# Tuning a minibinder along a strand of an IS66 Orf2 like protein

The starting design was a 74-residue minibinder that laid its first strand alongside a strand of its target, the IS66 Orf2 like protein from Succinivibrio.

Target sequence: MKIDFSQGRITLVIVPFDLRFGYYRLAQISAELLHIDINKGQDYVVFISKKRSIAKIIYSDSKGNLLITRKLHQNKFQLLLARANGPAAEPLTVKELESYLDGEPLEIKRTSVLKG

Starting binder: QSESDELRIVYIDKDGGVFTLRKKNGKLYVKYKDKDKVVEASDKDAAEKVIRELLPDDPEDAEKFIEIAKSLLQ

Backbone hydrogen bonds paired binder Glu6, Arg8, Val10, Ile12 and Lys14 with target Lys71, Thr69, Leu67, Asn65 and Lys63, respectively. The binder's Leu7, Ile9 and Tyr11 added side-chain packing, and its Asp5 formed a salt bridge with target Arg70.

All structures and binding effects here were computed, and none was measured experimentally. Each round was compared with the baseline, the best design up to that point.

## The leading loop and the start of the strand

In round 1, Glu3Gln decreased predicted affinity. Binder Glu3 had no lasting contact with the target, yet the variant could not be placed reliably. Lost negative charge may have mattered, but the contacts offered no explanation.

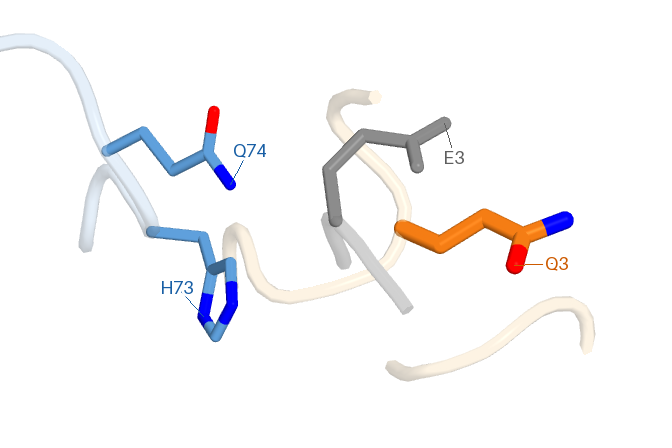
Glu3Gln overlaid on the earlier pose near target His73 and Gln74, with the old side chain gray, the new one orange and target residues blue. In every panel, a dashed line is a polar contact in that particular model; the discussion ignores those that don't recur across predictions.

Round 2 tried Ser4Leu + Leu7Tyr, and the computed effect on binding was favorable. Binder Leu4 rested against target His73, which serine had only grazed. Binder Tyr7 kept leucine's contacts with target Met1 and Arg70 and also reached Ile68. The larger side chains probably covered more surface, though neither could be credited alone. The pair became the baseline.

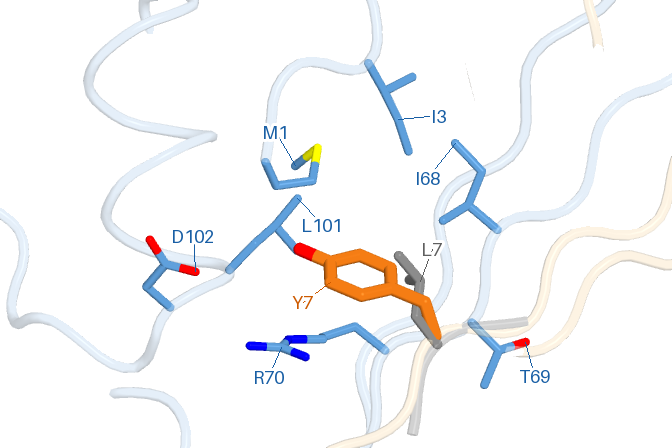
Leu7Tyr among target Met1, Ile3, Ile68 and Arg70.

Carrying Asp5Thr + Asp13Asn, the modelled complex in round 3 appeared far less stable. Binder Asp5 had bridged to target Arg70, touched Leu72 and hydrogen-bonded to the His73 backbone, while binder Asp13 only skimmed target Lys63 and Gly64. No dependable pose emerged. Losing the salt bridge was a plausible cause, although both edits removed a negative charge.

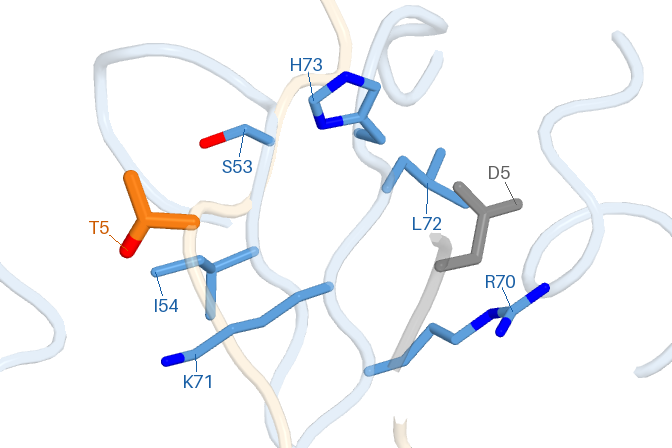
Asp5Thr overlaid on the earlier pose beside target Arg70, Leu72 and His73.

Glu6Arg, in round 4, was worth a look because it severely impaired predicted binding. Binder Glu6 had paired through its backbone with target Lys71, and the variant found no convincing placement. Arginine beside that lysine may have caused repulsion.

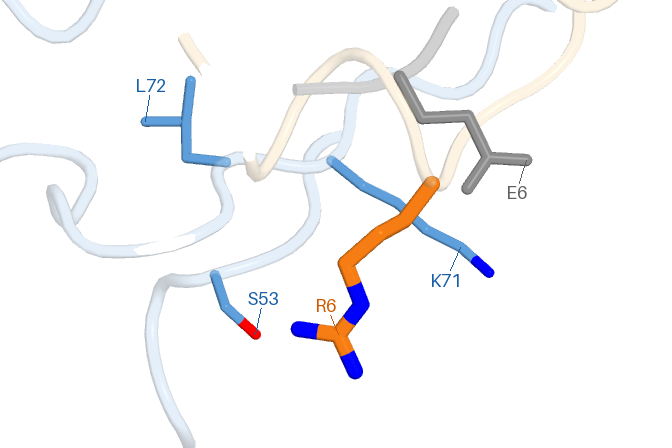
Glu6Arg overlaid on the earlier pose near target Ser53, Lys71 and Leu72.

## The tail and the paired strand

In round 5, Gln74Glu rendered the binder less potent in predicted binding. Its terminal glutamine had brushed target Lys2, and glutamate brushed both Met1 and Lys2, while binder Leu72 gained contact with target Ile3. These small changes did not explain the decline.

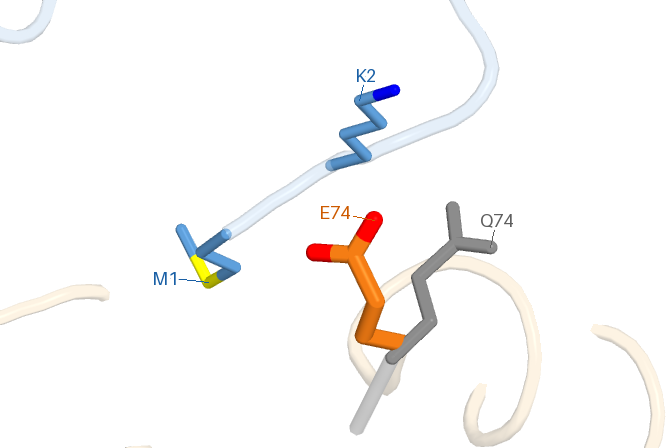
Gln74Glu near target Met1 and Lys2, with the old binder overlaid on the new pose.

Ile12Asn made for a much worse predicted binder in round 6. Binder Ile12 had paired with target Asn65 through backbone atoms, which asparagine also has, so the contacts did not reveal why this variant's pose was uncertain.

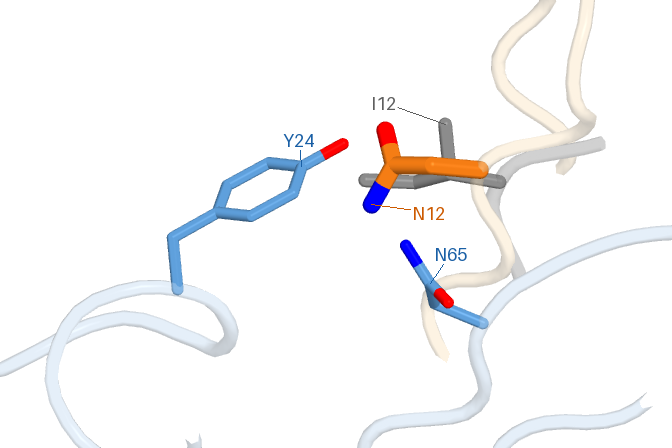
Ile12Asn beside target Tyr24 and Asn65.

Following Arg8Glu in round 7, predicted affinity increased greatly. Binder position 8 kept the same backbone pairing with target Thr69, so no new contact accounted for the gain. Longer-range electrostatics was a reasonable inference, since this target strand carried Arg70 and Lys71 and should suit an acidic neighbor. The edit joined the baseline.

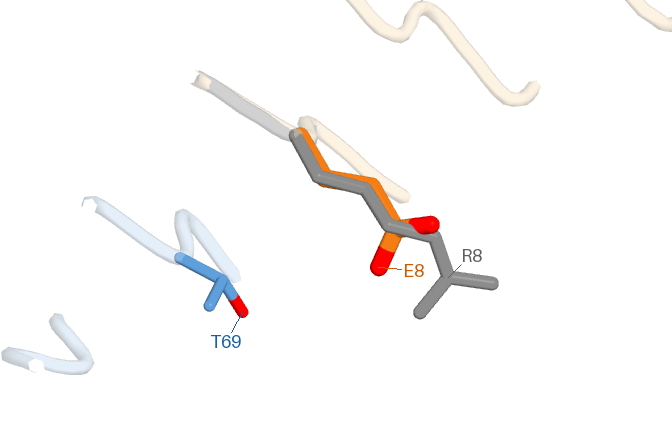
Arg8Glu across from target Thr69.

Round 8 tested Ile9Val + Leu72Tyr, with a strongly unfavorable computed effect. Binder Ile9 had nestled against target Ile3 and Ile68, while Leu72, in the binder's second helix, lightly touched target Met1. The variant had no trustworthy pose. Valine may have left a gap, or tyrosine may have crowded the interface, but the effects could not be separated.

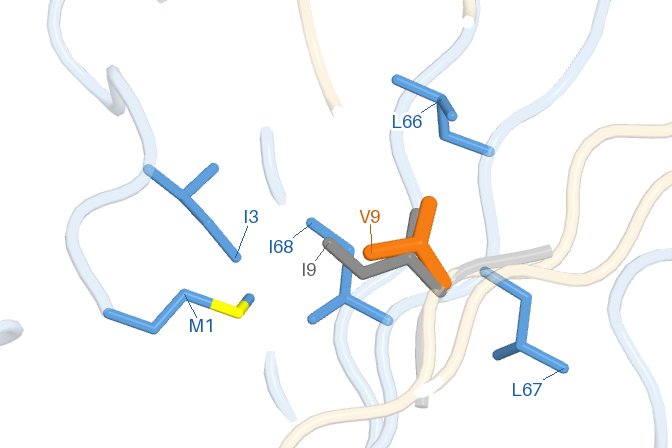
Ile9Val among target Met1, Ile3, Leu66 and Ile68.

With Glu6Arg retried on the newer baseline in round 9, the modelled complex appeared far less stable. Backbone pairing with target Lys71 survived, but binder Arg6 put a positive charge close to that lysine, where glutamate had packed against it. Binder Asp5 also lost its salt bridge to target Arg70. This supported the idea of charge repulsion.

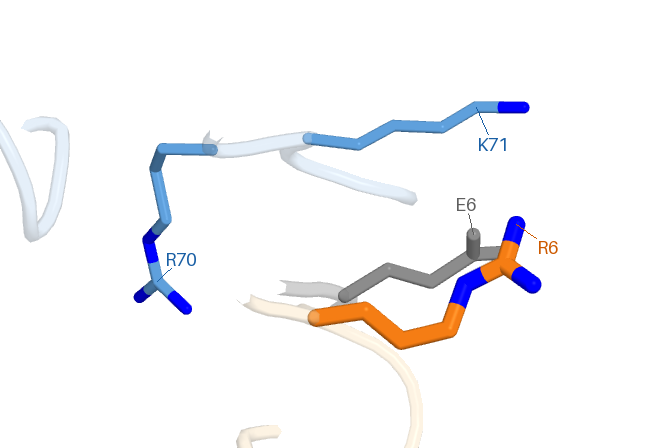
Glu6Arg beside target Arg70 and Lys71.

## Salt bridges from the helix and loop

Glu67Tyr, in round 10, deserved a look because it left predicted binding about the same. The binder's second helix traded a salt bridge with target Lys2 for a glancing contact with Asp4, suggesting that this bridge was dispensable. The edit was not kept.

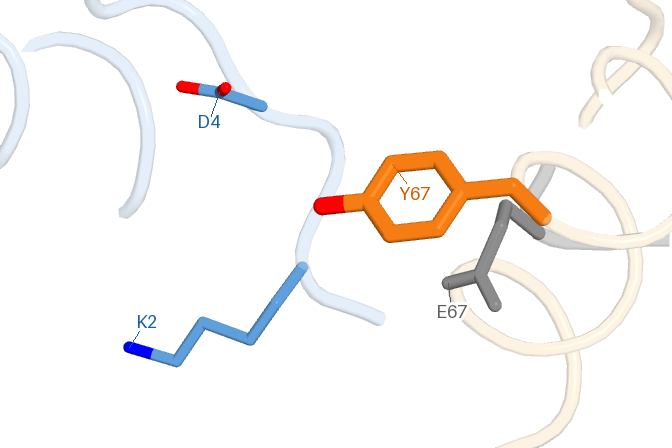
Glu67Tyr near target Lys2 and Asp4.

In round 11, Asp5Glu + Glu60Gln rendered the design far less potent in modelled binding. Binder Glu5 still bridged to target Arg70 but lost aspartate's contacts with Leu72 and the His73 backbone, perhaps because it was too long. Binder Gln60 gave up glutamate's salt bridge with target Lys63. Either loss could have been responsible.

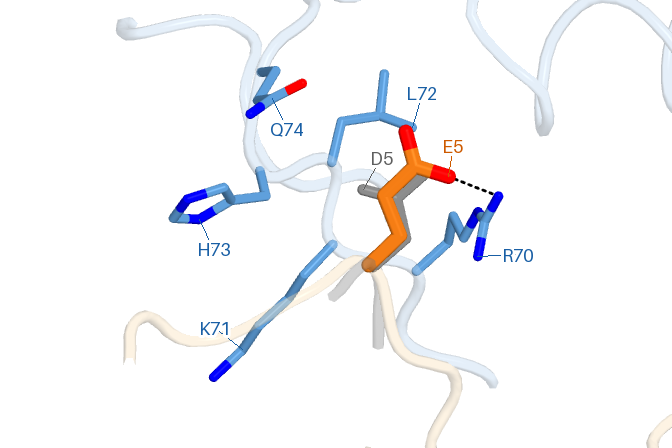
Asp5Glu beside target Arg70, Leu72 and His73.

## Side chains along the strand and loop

Tyr7Leu made for an essentially unchanged predicted binder in round 12. Restoring the binder's leucine dropped the contact with target Ile68 and preserved those with Met1 and Arg70. The ring's extra reach apparently mattered little here, and the baseline retained Tyr7.

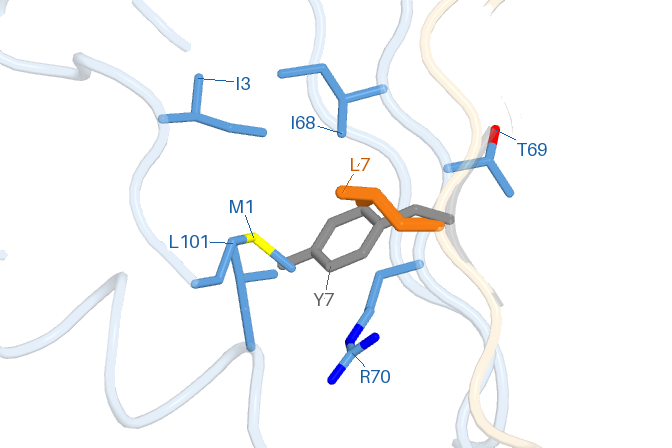
Tyr7Leu among target Met1, Ile68 and Arg70.

Following Tyr11Ser in round 13, predicted affinity fell sharply. Binder Tyr11 had lain across target Asp61, Gly64, Asn65 and Leu66, hydrogen-bonding to Asp61 and the Gly64 backbone. The variant could not be positioned with confidence. Serine has a hydroxyl too, but presumably lacked the reach and surface to replace the ring.

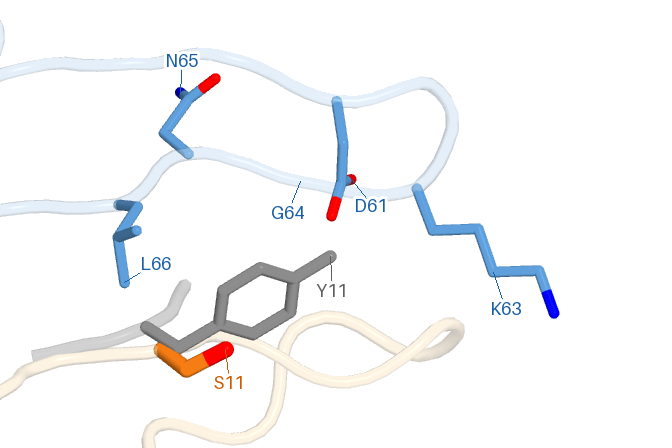
Tyr11Ser overlaid on the earlier pose near target Asp61, Gly64, Asn65 and Leu66.

Round 14 returned to Ile12Asn, and its computed effect was favorable. Backbone pairing with target Asn65 persisted, while binder Tyr7 and Leu72 both gained packing against target Ile3. The only sequence difference from round 6 was Arg8Glu, which may have secured the strand enough to accommodate asparagine. The edit was carried forward.

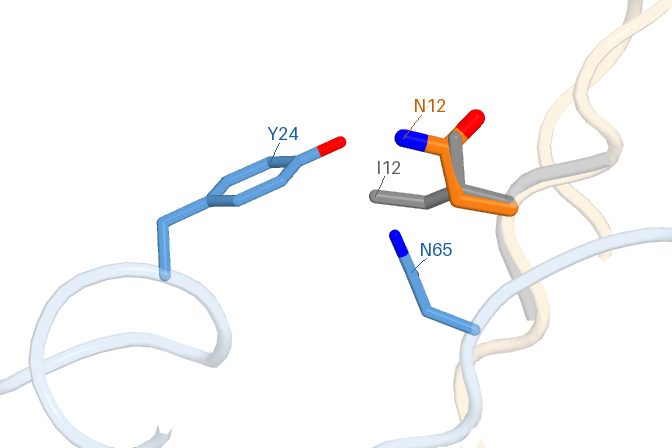
Ile12Asn with target Tyr24 and Asn65.

Carrying Leu4Ser, the modelled complex in round 15 appeared about as stable as the baseline. Binder Ser4 still lay against target His73 and added a hydrogen bond to it from its backbone, and binder Glu6 also bonded to that histidine. These polar contacts may have offset the smaller side chain. Leu4 stayed.

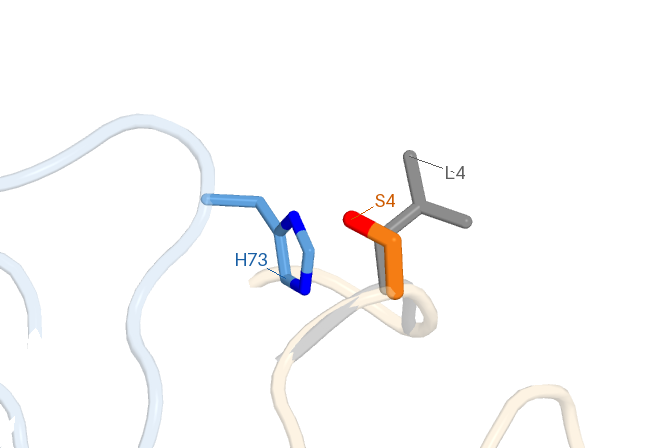
Leu4Ser beside target His73.

Tyr11Ser, repeated in round 16, merited a look because it badly impaired predicted binding. The binder's tyrosine had held the same hydrogen bonds and packing around target Asp61 and Gly64, and without it the pose was again unresolved. Having Asn12 next door did not compensate.

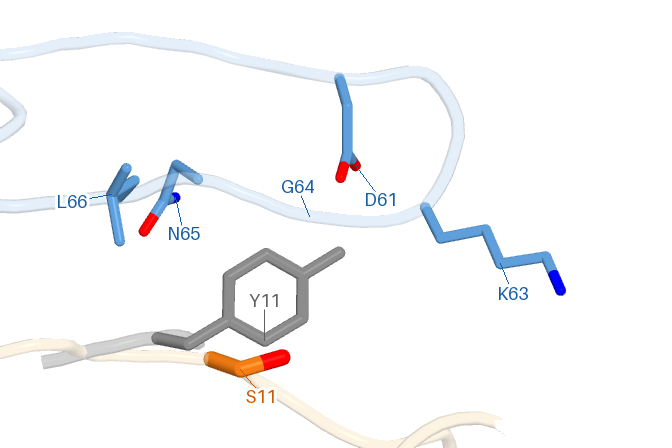
Tyr11Ser overlaid on the earlier pose beside target Asp61, Lys63, Gly64 and Leu66.

## The whole interface

The best design came from round 14 and carried Ser4Leu + Leu7Tyr + Arg8Glu + Ile12Asn. It was predicted to bind far better than the start, with a confidently modelled interface.

Final binder: QSELDEYEIVYNDKDGGVFTLRKKNGKLYVKYKDKDKVVEASDKDAAEKVIRELLPDDPEDAEKFIEIAKSLLQ

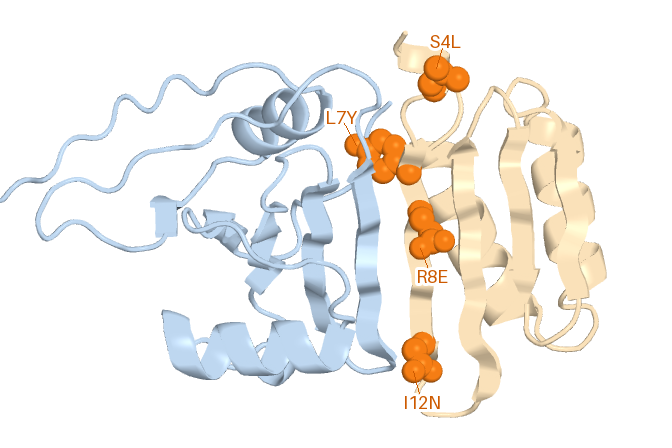
The final complex, with the target pale blue, the binder pale orange and side chains that differ from the start as orange spheres.

The predictions favored a binder strand paired to the target through positions 6, 8, 10 and 12, continuing into the loop at 14. Side chains mattered even at these backbone contacts: glutamate was strongly preferred to arginine at binder positions 6 and 8, while Asn12 helped only with Glu8 present.

For packing, the clearest preference was binder Tyr11, reaching target Asp61 and Gly64. Binder position 7 accepted tyrosine or leucine, and position 4 leucine or serine, when reverted one at a time. Binder Ile9 and Leu72 covered the hydrophobic patch of target Met1, Ile3 and Ile68. They looked worth preserving, as did binder Asp5 against target Leu72 and His73, although all three were edited only in pairs and the final model lacked Asp5's salt bridge.

Overall, the predictions favored an acidic strand with substantial packing side chains, and argued against shrinking binder Tyr11 to serine or placing arginine opposite target Thr69 and Lys71.